# Binder variants against the bacterial molybdopterin synthase sulfur carrier subunit

Target sequence: MKLRILFFASLRDASGVGEKQMDVEPGQSVADLWQGVSAGFEQLPAKVLCAVNQEYVDNDYLLQEGDIEVAFFPPVTGG

Starting minibinder sequence: SKEFREGIRALMEAIEKLLKKNKEFDEELMRSFANAIFQVVMKYVPREERKKTLRKYLRLFLEYAKKNYSEEDMKKIRKIVREFLKKV

In silico complex, binder last:
């Protein structure tokens, strides 16, 4: 399935992109997606906040048919 | 700058939409929104303009949140906003 992936704030700066489209397998977790798209960027955090179709989700959320957008936000600093 | 305007506009629109859809108060989410605004300001805004600009967009964030959350929850969000303003 095709997903529109949005990167905000420091995630946008470190990745060099604000938005990209990707073919993603249904059943993959949002955490797995983040690991894949963040690979090779040492400045990107291992854990991020995620929204799927504008709804906040846990990193364990499994992507499914009908999901069209995943947005990533930087984690809360201080921990 | 054009990069700041585009980046901050996209972020504020996303925050507004997420606040409308995610009615259950989540303090970690609110901190993430405030932090994202802070990061964009720190990246693109000249040092002398940072506090003023951060205050402007954190106040807009508060306006969006006020439409969706109780006064009790808003007290927590205002505290978060004050914490980020102190960093500048």
């Amino acid at each position: 399935m095709k997903l529109r992936i949005l990167f905000f704030a420091s995630l946008r700066d470190a990745s060099g992109v604000g938005e990209k489209q990707m073919d993603v397998e249904p059943g993959q977790s949002v955490a797995d997606l983040w690991q894949g798209v963040s690979a090779g960027f040492e400045q990107l955090p291992a854990k991020v906040l995620c929204a799927v179709n504008q709804e906040y989700v846990d990193n364990d959320y499994l992507l499914q048919e009908g999901d069209i957008e995943v947005a990533f936000f930087p984690p809360v600093t201080g921990g | 700058s054009k990069e700041f305007r585009e980046g901050i506009r996209a972020l504020m629109e996303a925050i507004e939409k997420l606040l409308k859809k995610n009615k259950e108060f989540d303090e970690e989410l609110m901190r993430s929104f405030a932090n994202a605004i802070f990061q964009v300001v720190m990246k693109y805004v000249p040092r002398e303009e940072r506090k003023k600009t951060l205050r402007k967009y954190l106040r807009l964030f508060l306006e969006y949140a006020k439409k969706n959350y109780s006064e009790e929850d808003m007290k927590k969000i205002r505290k978060i906003v004050r914490e980020f303003l102190k960093k500048v």

Every statement about binding here rests on a prediction of the interface, so structures and outcomes alike are computed, not measured.

## Helix 1 of the binder

The first mutant is Leu18→Asn. In the starting binder, our initial parent sequence, Leu18 rests against the target's Gln54 and Phe73. For this mutant, we'd expect binding to be weaker than the parent's. No reliable pose emerges, but a small polar amide is probably a poor substitute for leucine beside an aromatic ring.

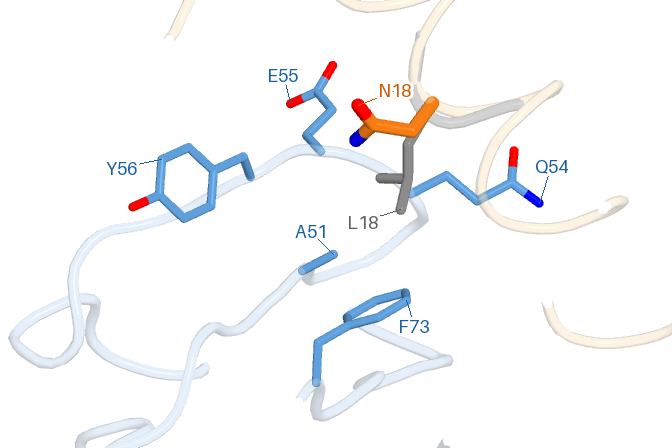
Leu18→Asn is laid onto the parent's pose, with the old side chain gray, the new one orange, and target residues Ala51, Gln54, Glu55, Tyr56 and Phe73 blue. These views use one predicted model apiece and draw its polar contacts as dashes; the text follows the consensus of the predictions, so the two can differ.

Lys21→Asn shortens a side chain that lies against the target's Gln54 and Glu55. The replacement is predicted to leave complex formation roughly unaffected, and the parent stays. The mutant's placement is uncertain, though the result suggests that a positive charge here is not essential.

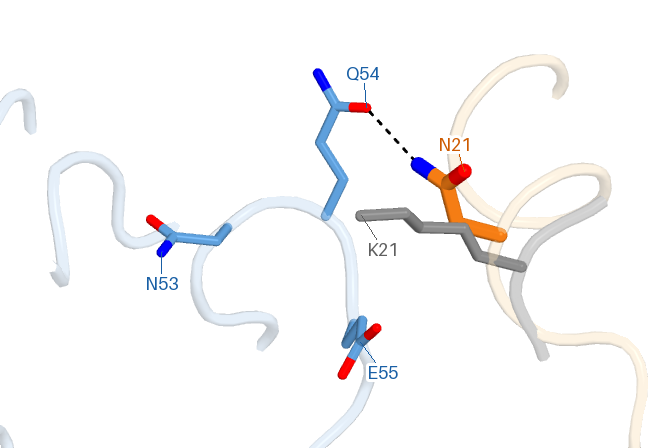
Lys21→Asn appears with target residues Asn53, Gln54 and Glu55.

Glu6→Asp alters a residue that only grazes the target's Arg12. In silico, the mutant's affinity is about on par with the parent's, so Glu6 remains. Aspartate keeps both the negative charge and the marginal contact, which may be why little changes.

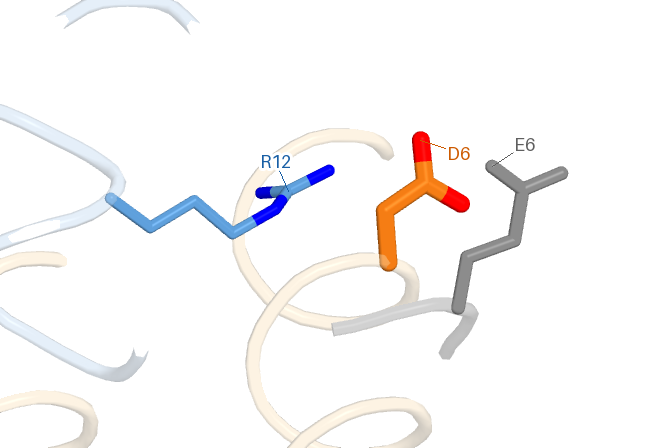
Glu6→Asp is shown beside the target's Arg12.

Leu11→His replaces a side chain nestled against the target's Phe8 and Phe73. The mutant's predicted affinity is lower than the parent's. Its contacts cannot be assigned with confidence, but histidine's polar ring plausibly suits this hydrophobic patch less well than leucine does.

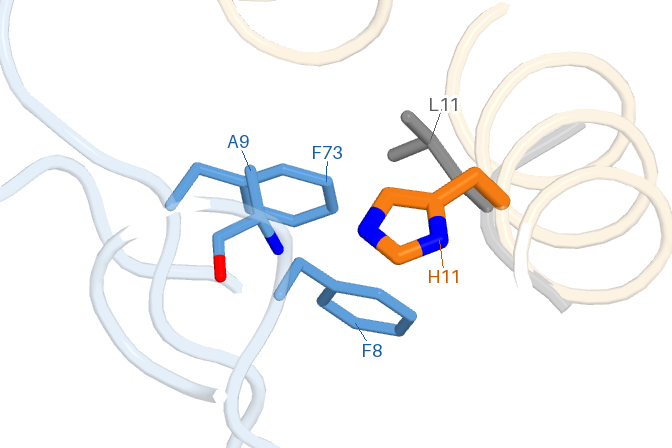
Leu11→His is laid onto the parent's pose near target residues Phe8, Ala9 and Phe73.

## Helix 2 and the loop leading into it

Gln39→Asn changes a helix 2 residue that touches the target's Ala9 and Pro74 and hydrogen-bonds to the backbone and side chain of its Ser10. With this replacement on the binder, computed affinity decreases relative to the parent. There is no dependable pose to inspect. Asparagine carries the same amide on a chain one carbon shorter, so it may simply fail to reach those partners.

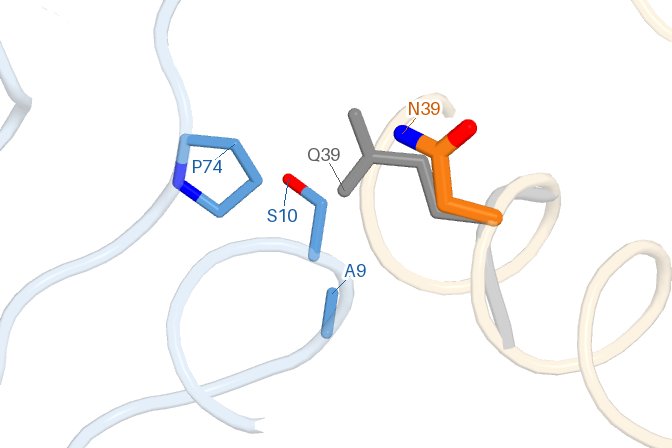
Gln39→Asn is overlaid on the parent's pose with target residues Ala9, Ser10 and Pro74.

Ser32→Arg puts a long, charged side chain where serine meets the target's Leu49 and hydrogen-bonds to the backbone of its Pro74. Compared with the parent, this is predicted to disfavor binding. The complex is not modelled convincingly, but arginine probably crowds a close-fitting site and gives up serine's hydrogen bond.

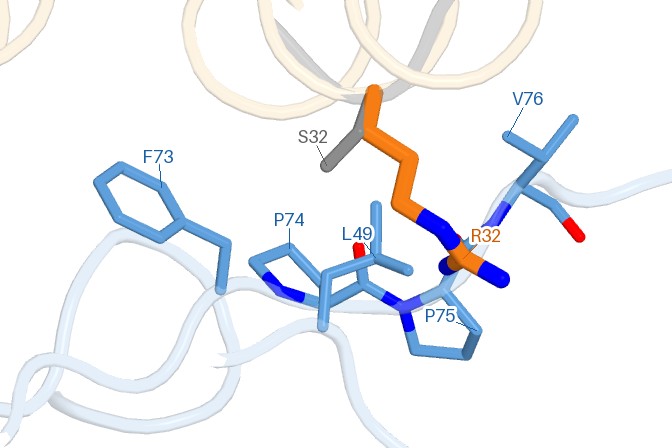
Ser32→Arg is laid onto the parent's pose among target residues Leu49, Phe73, Pro74, Pro75 and Val76.

Glu28→Arg reverses the charge of a residue that just brushes the target's Val76. We'd expect binding about equal to the parent's, and the replacement is not kept. Arginine skims the target's Leu49 and Val76, while the binder's Phe33 gains contact with the target's Phe73. Charge seems to matter little at so peripheral a position.

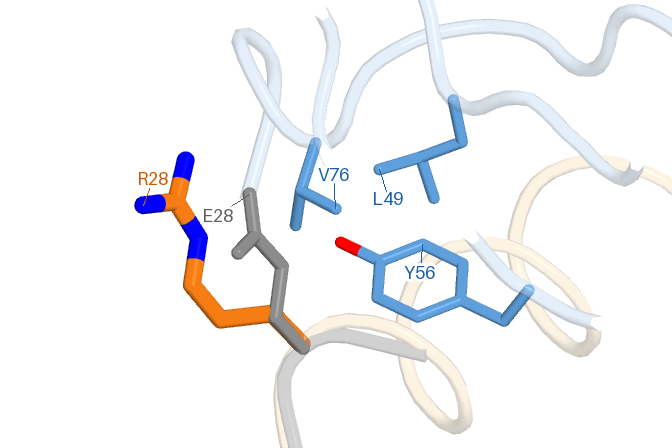
Glu28→Arg appears with target residues Leu49, Tyr56 and Val76.

Asn22→Met falls in the binder's loop, where asparagine hydrogen-bonds to the target backbone at Gln54 and Tyr56. By the prediction, it likely disfavors complex formation relative to the parent. No trustworthy pose results. Methionine lacks the amide that can both donate and accept hydrogen bonds, so losing those backbone links is a reasonable explanation.

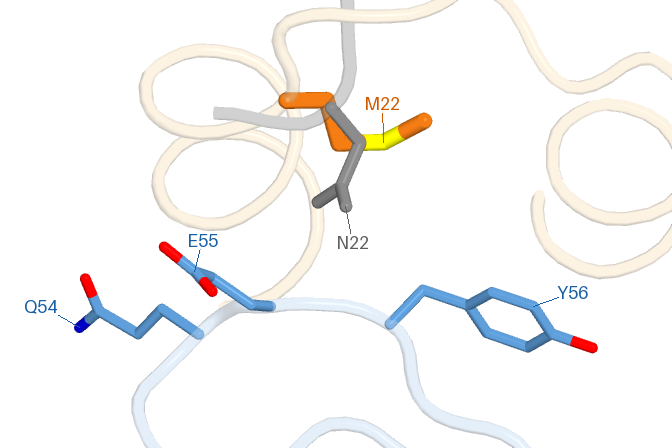
Asn22→Met is shown with target residues Gln54, Glu55 and Tyr56.

Asn35→Leu, back on helix 2, replaces a residue that hydrogen-bonds to the backbone of the target's Pro75. In silico, affinity improves greatly over the parent, and this mutant becomes the parent sequence. Leu35 sits against the target's Pro74, and the binder's Asp26, Glu28 and Phe33 gain contacts with the target's Tyr56, Leu49 and Phe73, respectively. Covering a nonpolar proline ring, along with closer seating elsewhere, apparently outweighs the lost hydrogen bond.

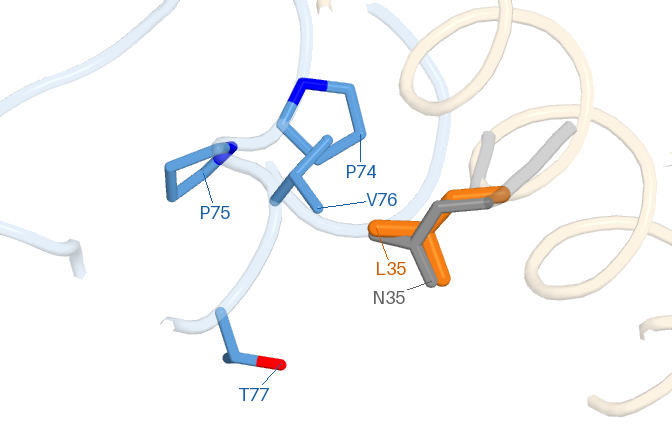
Asn35→Leu appears with target residues Pro74, Pro75, Val76 and Thr77.

## Around the target's Gln54, Tyr56 and Val76

Lys17→Leu, made on the parent carrying Leu35, changes a helix 1 residue that leans on the target's Gln54. The mutant's modelled affinity is lower than the parent's. Leucine touches the same glutamine, so the contacts do not explain the decline.

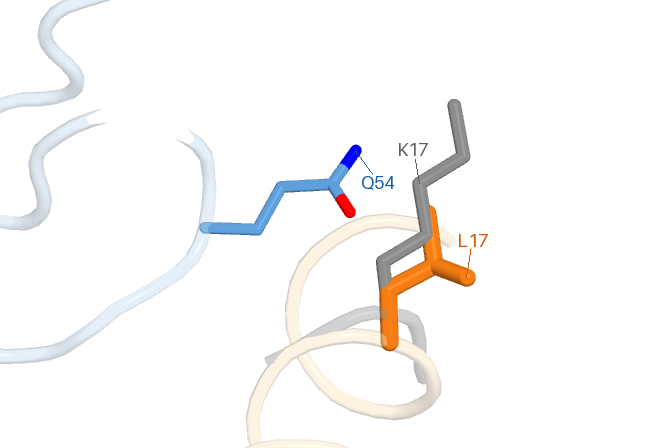
Lys17→Leu is shown beside the target's Gln54.

Ser32→Met replaces the serine that touches the target's Leu49 and bonds to its Pro74 backbone, this time with an uncharged residue. Computed affinity falls far below the parent's, and the mutant cannot be placed reliably. Since arginine also fares poorly here, the likely common problem is excess size or the missing hydroxyl, more than charge.

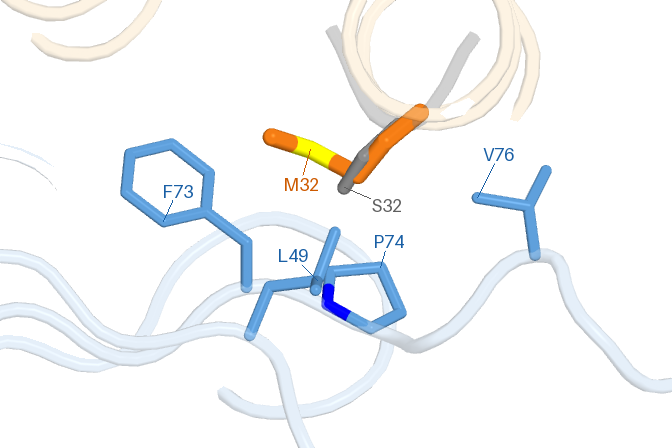
Ser32→Met appears among target residues Leu49, Phe73, Pro74 and Val76.

Arg31→Phe exchanges a helix 2 side chain that lies along the target's Val76. Relative to the parent, it is predicted to strongly disfavor binding. Phenylalanine still meets that valine, but the binder's Asp26, Glu28 and Leu35 lose their respective contacts with the target's Tyr56, Leu49 and Pro74. The rigid ring may shift the helix, undoing much of the packing that arrived with Leu35.

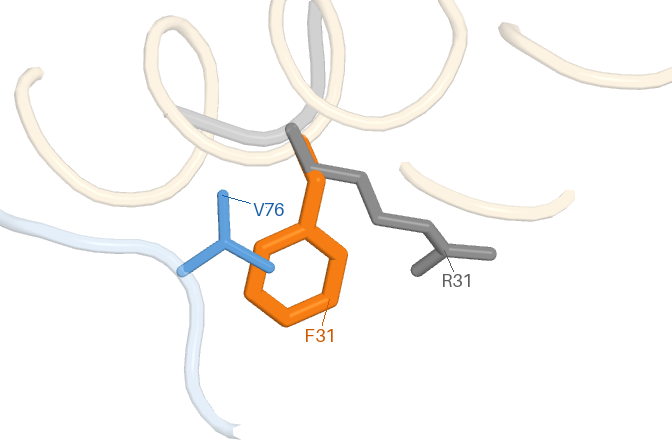
Arg31→Phe is shown beside the target's Val76.

Leu18→Gly removes a side chain that, in the current parent, touches the target's Ala51, Gln54, Glu55 and Phe73. We'd expect binding to be far weaker than the parent's. The bound arrangement is unresolved, but glycine presumably leaves a gap and may loosen helix 1. Like asparagine, it takes hydrophobic bulk away from this site.

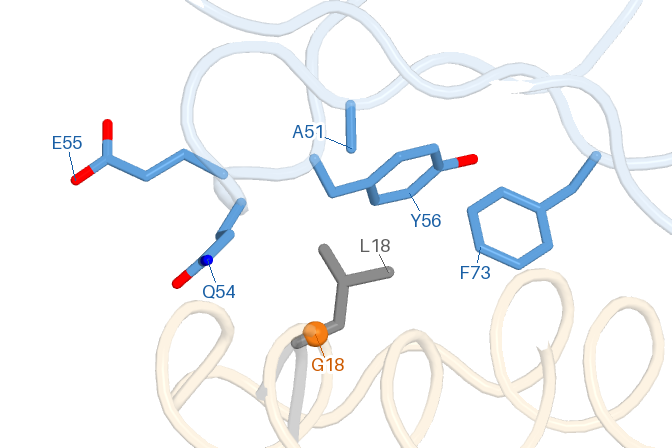
Leu18→Gly is overlaid on the parent's pose with target residues Ala51, Gln54, Glu55, Tyr56 and Phe73.

Leu29→Lys introduces a charge on helix 2 where leucine rests on the target's Tyr56. The prediction is that complex formation becomes much less favorable than for the parent. With no firm pose, we can only infer that lysine covers the ring less well, or pays a penalty for moving its charge out of water.

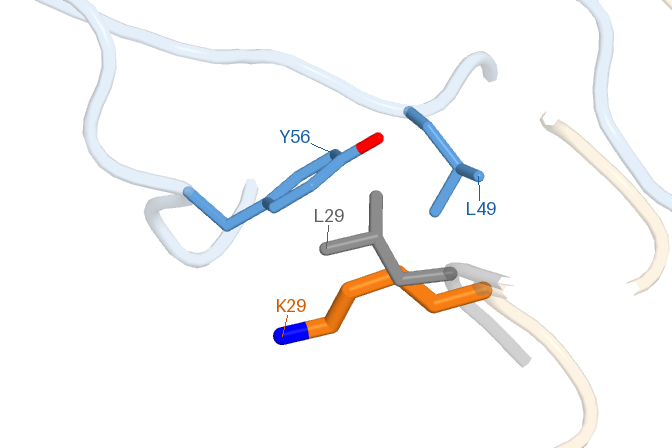
Leu29→Lys appears with target residues Leu49 and Tyr56.

Asn22→Val changes the loop residue that bonds to the target backbone at Gln54 and Tyr56 and, in this parent, also touches the target's Glu55. In silico, affinity declines sharply relative to the parent, and no credible pose is found. Valine and methionine differ in shape, yet neither has asparagine's amide, which again points to the hydrogen bonds.

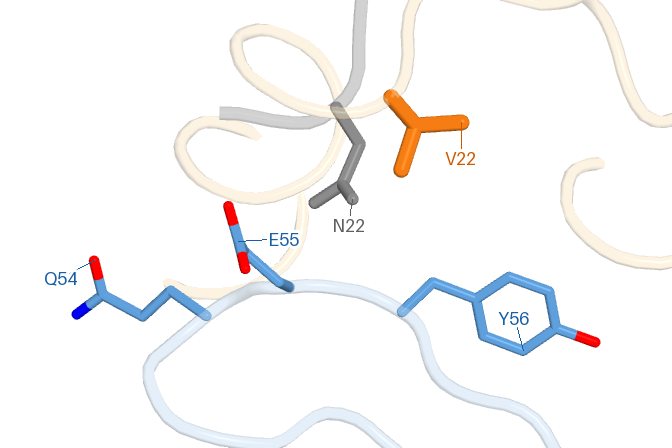
Asn22→Val is shown with target residues Gln54, Glu55 and Tyr56.

## Helix 1 opposite the target's Phe73, Arg12 and Phe8

Leu18→Ile moves the branch point of the side chain that meets the target's Ala51, Gln54, Glu55 and Phe73. Predicted affinity is much higher than the parent's, so Ile18 joins Leu35 in the parent sequence. Isoleucine keeps those contacts except the one with Glu55. The binder's Asn22 now also packs against the target's Tyr56, while the binder's Tyr44 stops packing against the target's Asp13. Alongside the asparagine and glycine mutants, this suggests that the site needs hydrophobic bulk and is sensitive to its shape.

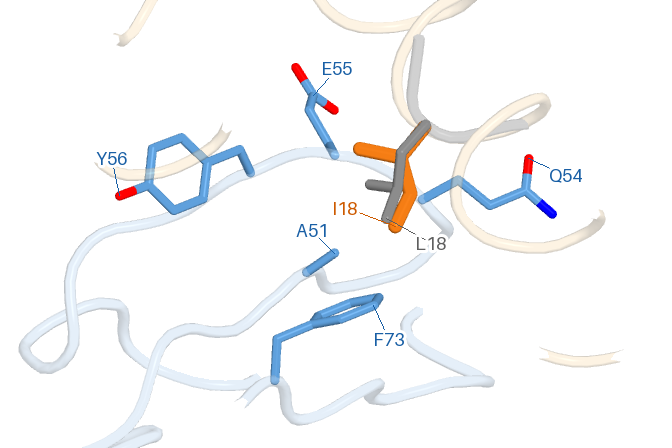
Leu18→Ile appears among target residues Ala51, Gln54, Glu55, Tyr56 and Phe73.

Gly7→Asn adds a side chain where the binder hardly reaches the target's Arg12. Computed affinity increases relative to the parent, and Asn7 is carried forward. Asparagine lies against that arginine and hydrogen-bonds to it, although the binder's Tyr44 loses its hydrogen bond to the target's Asp13. The new interaction seems to more than cover that loss.

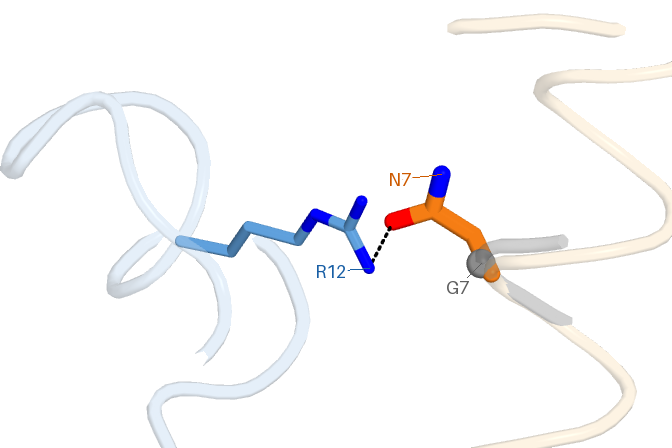
Gly7→Asn is shown beside the target's Arg12.

Ala14→Leu enlarges a residue that touches the target's Phe8. Compared with the parent, the replacement is predicted to disfavor binding, so Ala14 stays. Leucine reaches the target's Phe73 as well as Phe8, so the contacts alone do not account for the result. The larger side chain may crowd a space that alanine already fills adequately.

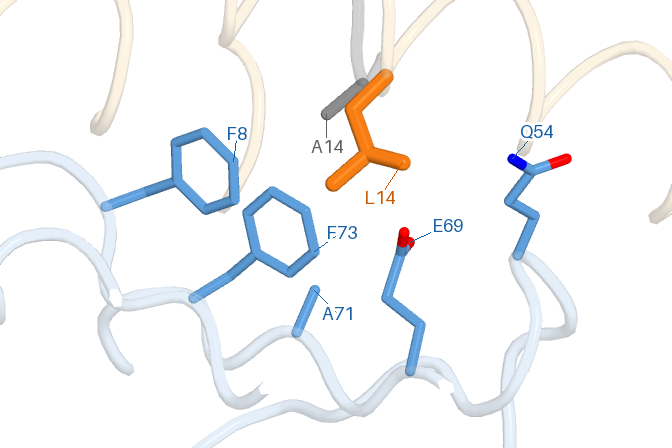
Ala14→Leu appears with target residues Phe8, Gln54, Glu69, Ala71 and Phe73.

## The interface as a whole

The best-ranked design is Gly7→Asn/Leu18→Ile/Asn35→Leu. It is predicted to bind far better than the starting sequence, and its interface is modelled with confidence.

Its sequence is: SKEFRENIRALMEAIEKILKKNKEFDEELMRSFALAIFQVVMKYVPREERKKTLRKYLRLFLEYAKKNYSEEDMKKIRKIVREFLKKV

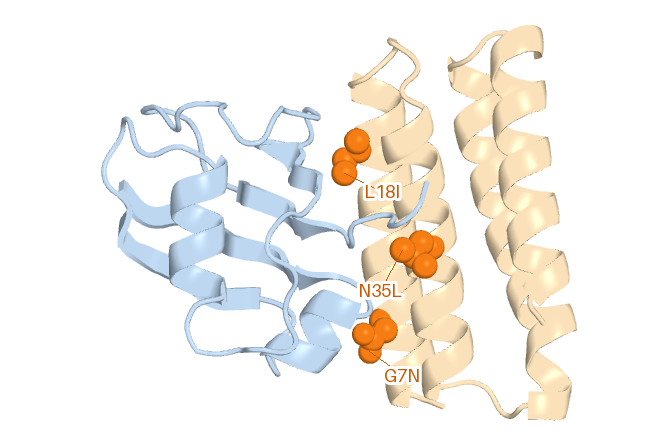
The whole final complex is shown with the target pale blue, the binder pale orange, and the side chains that differ from the start as orange spheres.

The predictions favor well-fitted aliphatic side chains over this target's aromatic and proline rings. On the binder, that means Leu11 against the target's Phe8 and Phe73, Ile18 against its Ala51 and Phe73, Leu29 against its Leu49 and Tyr56, and Leu35 against its Pro74 and Val76.

They also favor polar residues of suitable length wherever the target offers a hydrogen bond within reach. The binder's Asn22 pairs with the target backbone at Gln54 and Tyr56, its small Ser32 with the target backbone at Pro74, its Gln39 with the target's Ser10, and its Asn7 with the target's Arg12. Binder positions 6, 21 and 28 tolerate the one replacement tried at each.

The predictions argue against polar or charged residues at binder positions 11, 18 and 29, glycine at 18, a shorter amide at 39, and nonpolar residues at 22. They also disfavor extra bulk at 14 and 32, leucine for Lys17, and phenylalanine for Arg31. Added hydrophobic surface is expected to help only where its shape fits and the neighboring packing is preserved.